The site on the nucleotide exchange factor GrpE from Deinococcus posed a problem of mixed chemistry: a binder had to cover a helical surface rich in alanine and larger hydrophobic residues while accommodating the charged and polar side chains around it. Every structure and binding outcome described here came from computation, not from experiment.

Target sequence: MNKHQPHKKDAHKKDEKDVQADAPQQEADETAPEPQADAAQIAALNAEIADLKDKLGRLAADFENYRKRTAQEAAQAQGKGVSQAAEAMMPVYDDLERAMTMGGGDPAKLIPGLQNVQQKLVNIFSGLGLELTGKEGEAFDPQWHEAIQAIPGQHDDVIVQVYQPGFRMGDRMVRPARVIVSKKV

Starting minibinder, 69 residues: SIIRVFEGYKAEAESMLERAQRRLRQLERREDNGELTEEEALEMSRVQGQIEFLEPFIEKADELIEELQ

In silico complex, binder last:
């Protein structure tokens, strides 16, 4: 059976206890200088370790703040990319609308079919997080709408005609609705 | 015809997707080489966002075109 001491010491460890000693009381005046010289060197090294740990803690906090900022910037950039791609596809809706006004053939059969396809496109957009904005009778809201003309009416700032609908994704505008508003005269 | 309008915009979306995927691969190579700048990291995020929209849009556009035929 081998009884090597497992945790020397270095020691130690002591940690404690009792010790007492601590000593007590300071033997600085009563002990050999070499032990006190070693203790002073250890205390200086421990102070340096504590200082380095404080600096590491501050650097870690600074790095974490940097990481949070760059993650927010990355998320904003990703959202901008989604919006750019979505905006590039908005003309599909507009071209369907134009085809309904300029198409040949029998309007009574063509227009309902085109309206059905346009609704399916709106459903696809809705599944991708896009919502139409701009509807006749709504209050004008510069967050979502762009007034291209104002005409006389009974109320201020009510949408009387939608020239081109807009789209949004949650709180982010992809394209403003271009509208004609009323102004009280 | 309406199918031709949708096929045209689907092809445009596919072209945009291909360009975005190609750019993403270029940026990923720069990242692997330790050459990615902060501005390129933001561009990488932006390109990933474009792909995030375009892939499901093209899939749904395909389904719609098939339904219309």
């Amino acid at each position: 059976m081998n009884k090597h001491q497992p945790h020397k010491k270095d020691a130690h460890k002591k940690d404690e206890k009792d010790v007492q000693a601590d000593a007590p009381q300071q033997e600085a005046d009563e002990t050999a200088p070499e032990p006190q010289a070693d203790a002073a060197q250890i205390a200086a090294l421990n102070a340096e370790i504590a200082d380095l740990k404080d600096k590491l803690g501050r650097l870690a906090a600074d790095f974490e703040n940097y990481r949070k900022r760059t993650a927010q910037e990355a998320a904003q950039a990703q959202g901008k990319g989604v919006s750019q791609a979505a905006e590039a596809m908005m003309p599909v809706y507009d071209d369907l609308e134009r085809a309904m006004t300029m198409g040949g053939g029998d309007p009574a059969k063509l227009i309902p079919g085109l309206q059905n396809v346009q609704q399916k496109l709106v459903n696809i957009f809705s599944g991708l997080g896009l919502e139409l904005t701009g509807k006749e009778g709504e209050a004008f809201d510069p967050q979502w709408h762009e007034a291209i003309q104002a005409i006389p009416g009974q109320h201020d700032d009510v949408i009387v005609q939608v020239y081109q609908p807009g789209f949004r994704m949650g709180d982010r505008m992809v394209r403003p609705a271009r509208v004609i508003v009323s102004k009280k005269v | 015809s309406i199918i031709r309008v949708f096929e045209g915009y689907k092809a445009e979306a596919e072209s945009m997707l291909e360009r975005a995927q190609r750019r993403l691969r270029q940026l990923e190579r720069r990242e692997d080489n330790g050459e990615l700048t902060e501005e390129e990291a933001l561009e990488m995020s932006r390109v990933q966002g474009q792909i995030e929209f375009l892939e499901p849009f093209i899939e749904k556009a395909d389904e719609l075109i098939e339904e219309l035929q």

The binder met the target with two helices. Each candidate was made from the best design so far and compared with it.

The first candidate was Tyr9Arg+Lys60Phe. In the binder's first helix, Tyr9 lay against target Pro91 and Val92 and hydrogen-bonded to Asp95; in the second, Lys60 touched target Ile124. Predicted recognition of the target was better, and both mutations were carried forward. Arg9 kept the nonpolar contacts and formed a salt bridge with Asp95, while Phe60 reached target Val92, Val117, Leu121 and Ile124. Charge pairing and hydrophobic burial could each have helped, but their shares were not separated.

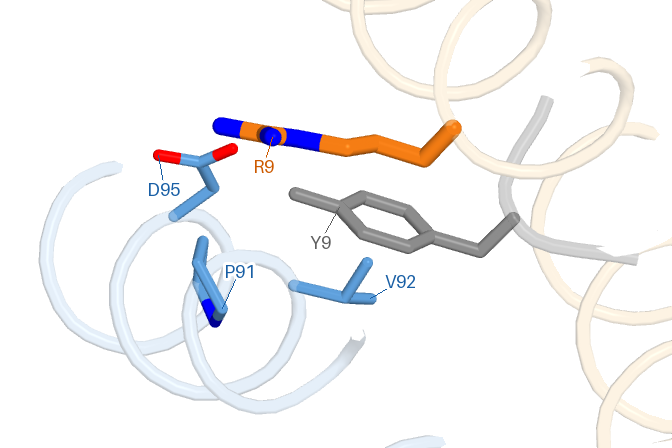
Tyr9Arg beside target Pro91, Val92 and Asp95, with the old side chain gray, the new one orange and target residues blue. Each close-up shows one of several predicted models, with close polar atoms joined by dashes; some don't hold up in repeat predictions, and the text doesn't count them.

Arg46Tyr changed a second-helix residue that rested on target Ala77, Lys80 and Gly81. With this mutation, the binder was expected to bind less tightly, and it was set aside. Tyrosine kept those neighbors and added target Gln84, so the contacts did not explain the decline. A rigid ring may have suited this partly polar edge poorly.

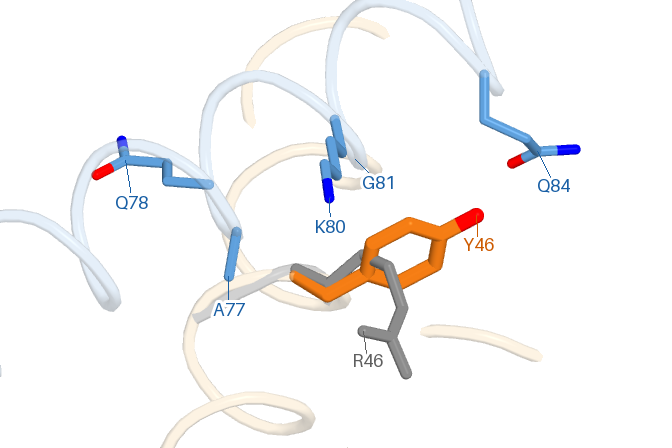
Arg46Tyr near target Ala77, Lys80, Gly81 and Gln84.

Leu42Phe enlarged a second-helix side chain lying against target Glu73 and Ala77. It was expected to leave affinity intact and was not adopted. The ring kept Glu73 and traded Ala77 for Ala74, apparently exchanging one shallow contact for another.

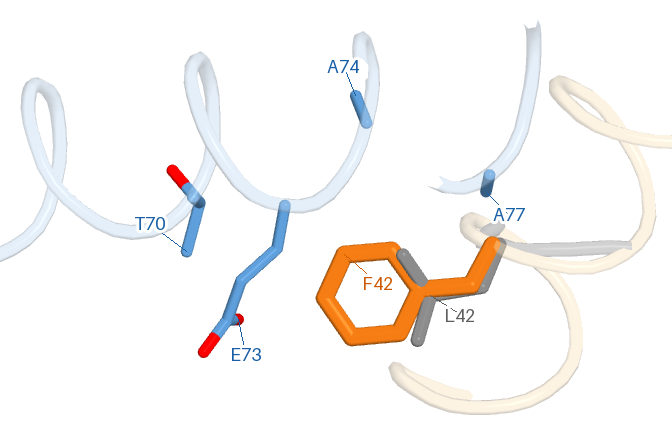
Leu42Phe near target Glu73, Ala74 and Ala77.

Glu38Phe+Glu63Thr replaced two second-helix acids: Glu38 hydrogen-bonded to target Tyr66, and Glu63 formed a salt bridge with target Lys120. The modelled interface was plausibly as stable as before, and neither mutation was kept. Phe38 settled against target Thr70 and Glu73, while Thr63 only grazed Lys120. Either the polar links were worth little or the ring made up for their loss.

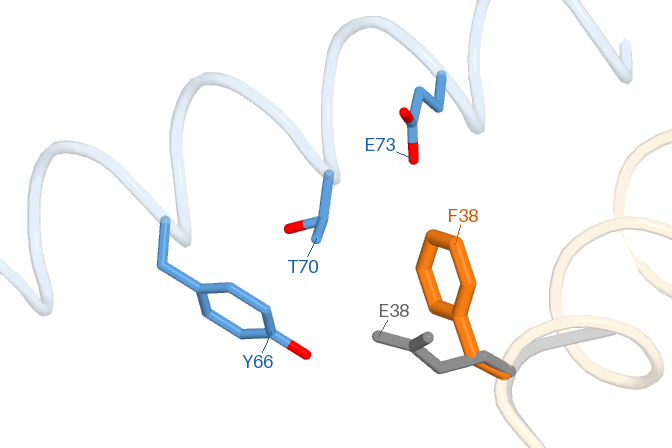
Glu38Phe near target Tyr66, Thr70 and Glu73.

Glu12Ser+Ala13Ile altered first-helix neighbors that both touched target Met89. The computed verdict was strongly detrimental. Ser12 had no lasting contact, Ile13 stayed on Met89, and binder Glu52 and Phe53 lost target Leu128 and Ile124, respectively. Branched isoleucine may have crowded a space suited to alanine, though shortening residue 12 could also have been responsible.

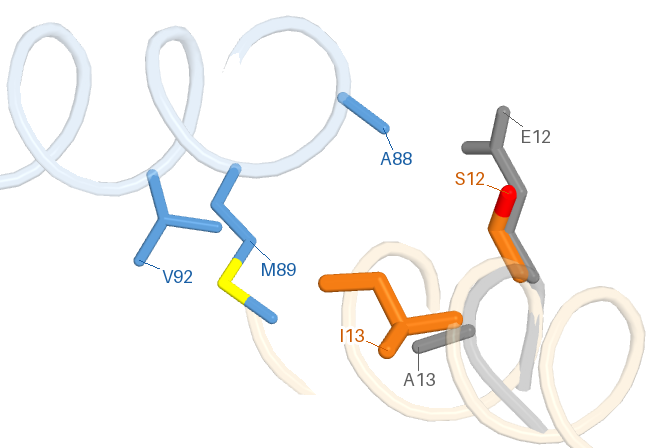
Glu12Ser+Ala13Ile near target Ala88, Met89 and Val92.

Arg46Glu reversed the charge of the binder residue beside target Ala77, Lys80 and Gly81. Predicted recognition was intact, and arginine stayed. Glutamate formed a salt bridge with Lys80 and a hydrogen bond to target Gln84 but left Ala77 and Gly81. Exposed polar bonds compete with water, which may be why they brought no net gain.

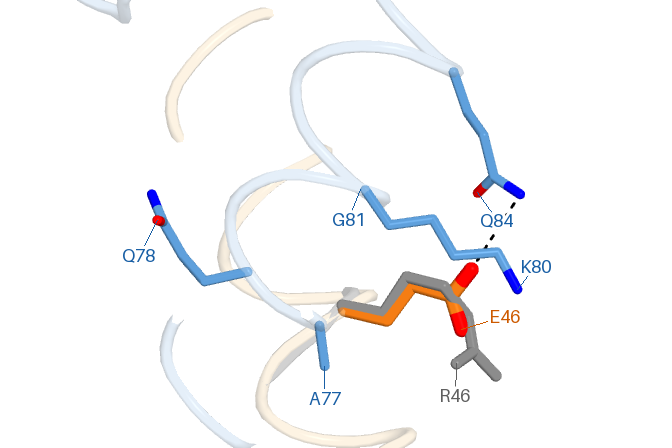
Arg46Glu near target Ala77, Lys80, Gly81 and Gln84.

Glu67His lay near the end of the second helix, where glutamate touched the target's loop residue Gly113 and helical Val117. The binder was expected to bind more tightly, and this became the best design so far. Histidine touched the same residues, and binder Leu68 lost target Leu114, so contacts alone did not account for the gain. A largely neutral ring may have been easier than a carboxylate to place against this nonpolar surface.

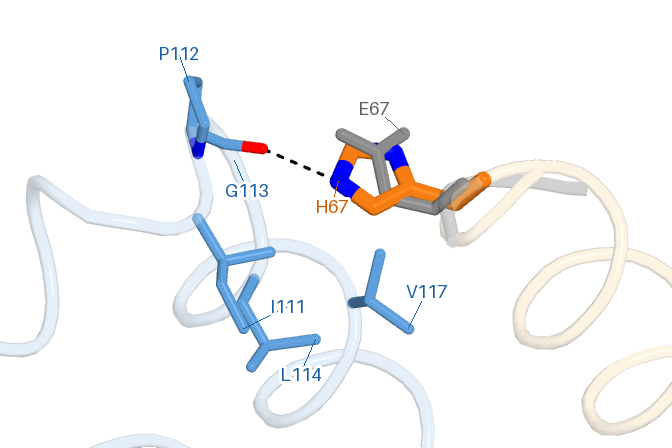
Glu67His near target Gly113, Leu114 and Val117.

Leu42Met+Phe60Val changed the binder leucine beside target Glu73 and Ala77, and the ring that covered target Val117, Lys120, Leu121 and Ile124. The pair was expected to lower affinity sharply. Met42 kept its neighbors and added target Ala74, but Val60 fell short of Val117, which binder His67 also lost. An underfilled hydrophobic patch was the likelier cause, although neither mutation was tried alone.

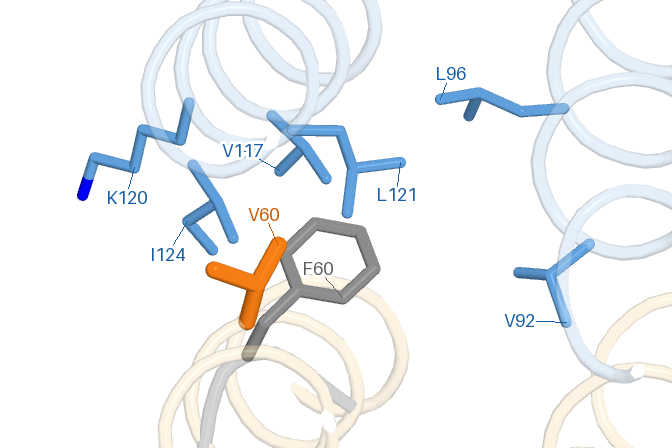
Phe60Val near target Val117, Lys120, Leu121 and Ile124.

Glu38Asp shortened a binder residue that by then only brushed target Tyr66. The computed interface was plausibly just as stable, and the mutation was not retained. Aspartate remained equally marginal, suggesting that this position carried little of the interface.

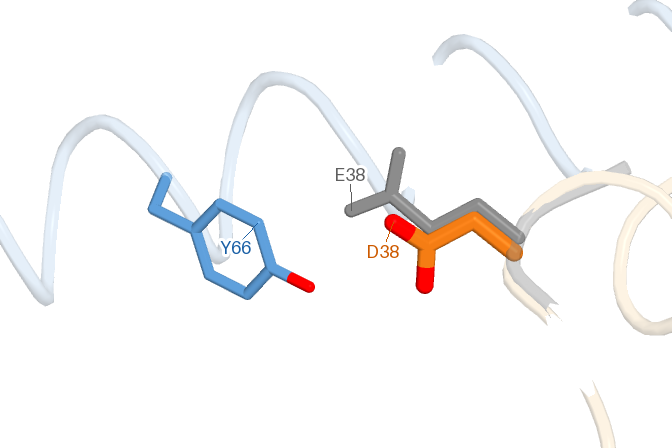
Glu38Asp near target Tyr66.

Ala13Pro+Leu42Lys replaced the binder's contact with target Met89 at one position and with target Glu73 and Ala77 at the other. The predicted effect was severely detrimental. The binder could not be placed reliably, so no new contacts could be read. Proline lacks the backbone hydrogen that a helix needs and may have distorted the first helix, but a contribution from lysine could not be excluded.

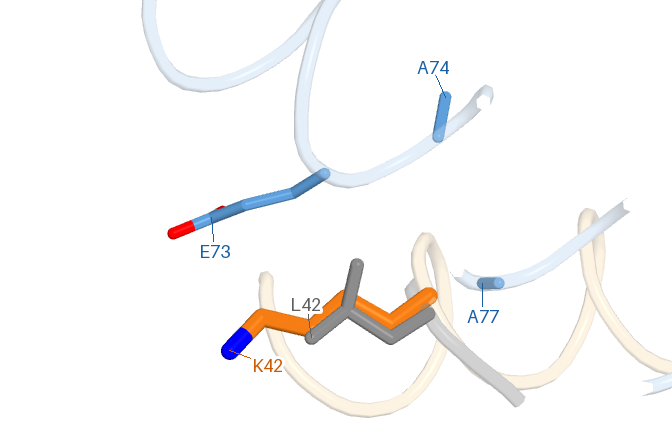
Leu42Lys near target Glu73, Ala74 and Ala77.

Arg46Gln+Phe53Ile combined a binder position now scarcely in contact with a central one, Phe53, which lay among target Ala85, Ala86, Met89, Ile124, Phe125 and Leu128. Predicted recognition was poorer. Gln46 touched target Ala77 and hydrogen-bonded to Gln84. Ile53 gained target Val82 but lost Ala85 and Ile124, and binder Glu12 and Ala13 came away from Met89. The smaller side chain probably bridged this hydrophobic region less well, though its effect was not isolated.

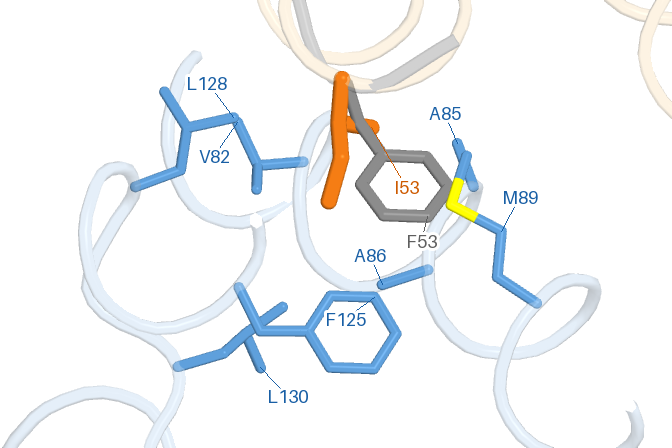
Phe53Ile among target Val82, Ala85, Ala86, Met89, Phe125 and Leu128.

Arg9Ala+Arg46Ser shortened two binder arginines: Arg9, which touched target Pro91 and Val92 and paired with Asp95, and the loosely engaged Arg46. The binder was expected to bind far less tightly. Ala9 reached only Val92, and Ser46 touched target Ala77. Binder Phe6 also lost Asp95, and binder Gln50 lost its hydrogen bond to target Gln84. Removing the salt bridge and the long side chain beneath it seemed the main cost, but serine may have shared the blame.

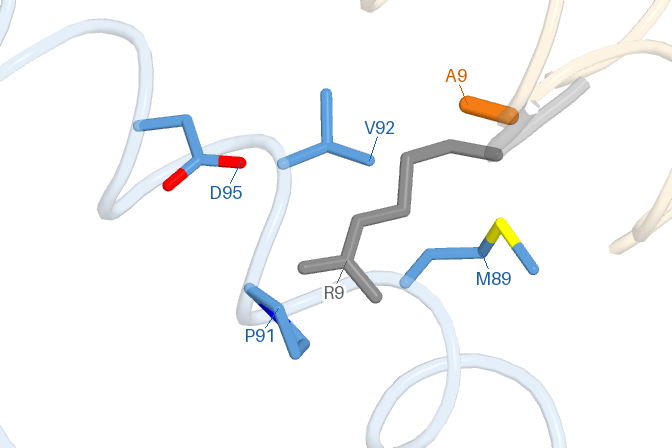
Arg9Ala near target Pro91, Val92 and Asp95.

Phe6Gln+Met16Ile changed first-helix residues that lay on target Val92, Asp95 and Leu96, and on target Ala85 and Ala88, respectively. The pair was expected to leave affinity about where it was, and was not carried forward. Gln6 hydrogen-bonded to Asp95, while Ile16 made only glancing contact with target Ala88 and Met89. The new bond may have offset the lost nonpolar contact.

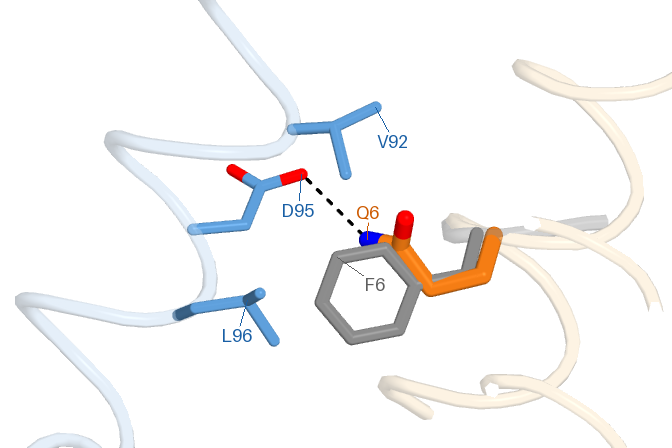
Phe6Gln near target Val92, Asp95 and Leu96.

Gln50Arg+Leu54Asp altered two second-helix residues that met target Ala85; Gln50 also touched target Gly81 and hydrogen-bonded to Gln84. The predicted interface was much less stable, and no trustworthy binding arrangement emerged. Both mutations brought charge to a flat, mostly nonpolar stretch, where shedding water would have been costly. Either could have caused the loss.

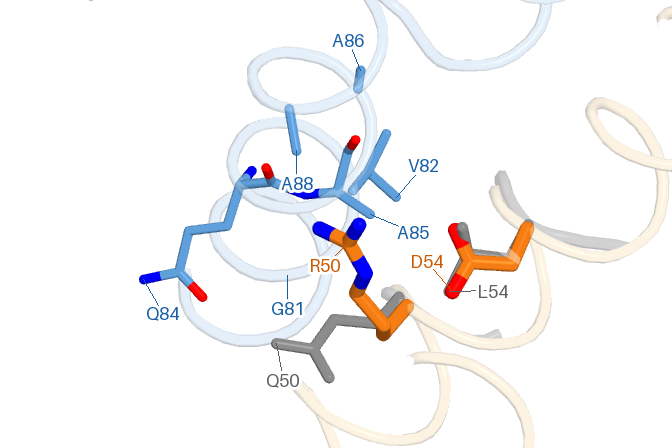
Gln50Arg+Leu54Asp, laid onto the earlier design's pose, near target Gly81, Gln84 and Ala85.

Phe6Ile, made alone, replaced the binder ring lying on target Val92, Asp95 and Leu96. The computed verdict was detrimental. Isoleucine just skimmed Val92, while binder Ile2 and Val5 met Asp95 and binder His67 lost target Gly113. Beside the glutamine variant, this suggested that hydrophobicity was not enough: isoleucine offered neither the ring's reach nor a hydrogen bond.

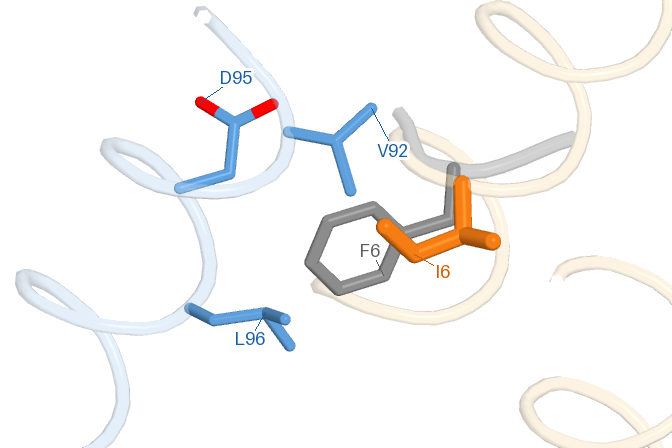
Phe6Ile near target Val92, Asp95 and Leu96.

Arg9Glu reversed the charge of the binder residue that lay over target Pro91 and Val92 and paired with Asp95. Recognition was predicted to be poorer. Glutamate kept Val92 but lost Pro91 and placed a negative charge close to Asp95. Attraction had probably become repulsion, and this single mutation supported the value of arginine here.

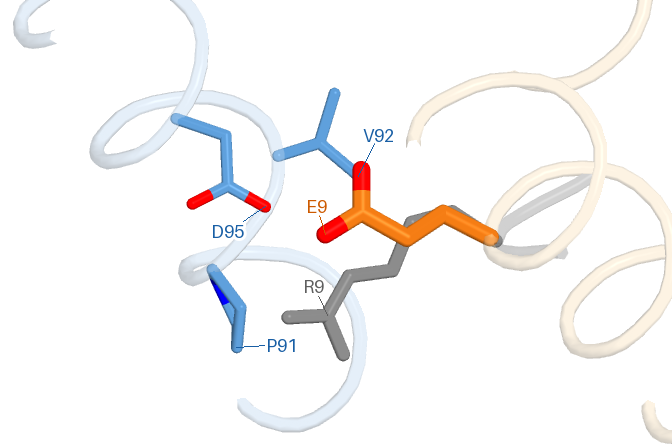
Arg9Glu near target Pro91, Val92 and Asp95.

Glu12Asp+Pro56Asp changed the first-helix glutamate touching target Met89 and the second-helix proline touching target Ile124. The binder was expected to bind much less tightly. Asp12 hardly reached Met89, Asp56 only skirted target Ile124 and Leu128, and binder Arg9 lost target Pro91. Short, charged side chains likely made poor cover for these hydrophobic residues, although the two effects could not be told apart.

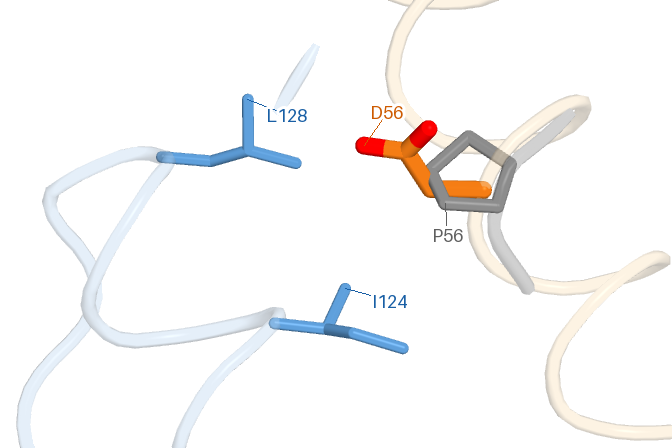
Pro56Asp near target Ile124 and Leu128.

The best design overall carried Tyr9Arg+Lys60Phe+Glu67His. It was predicted to bind far better than the starting design, with a confidently modelled interface.

Final sequence: SIIRVFEGRKAEAESMLERAQRRLRQLERREDNGELTEEEALEMSRVQGQIEFLEPFIEFADELIEHLQ

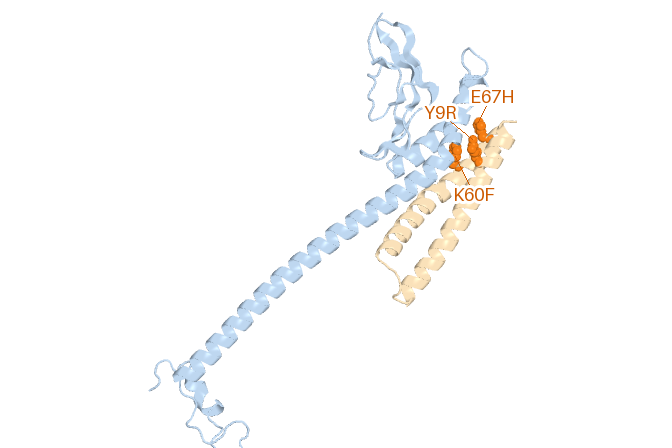
The final complex, with the target pale blue, the binder pale orange and the side chains that differ from the start as orange spheres.

The predictions favored a hydrophobic center built on the binder's second helix. Phe53, Phe57, Phe60 and Leu64 covered the target surface around Met89, Val92, Val117, Leu121 and Ile124, and candidates with smaller side chains at 53 or 60 fared worse, although each carried a second mutation. At the margins, the predictions favored arginine at binder position 9 opposite target Asp95, and histidine over glutamate at 67 beside target Gly113 and Val117. Position 6 appeared to need either an aromatic ring or a hydrogen-bonding partner for Asp95.

On the evidence of paired mutations, the predictions also favored keeping binder Glu12 and the small Ala13 against target Met89, and uncharged residues at binder positions 50, 54 and 56. Positions 38, 42 and 63 accepted some substitutions without gain, as did 46 with glutamate. The changes to avoid were an acid at 9, isoleucine at 6, tyrosine at 46 and, less certainly, bulk or proline at 13 and new charge against the target's nonpolar center.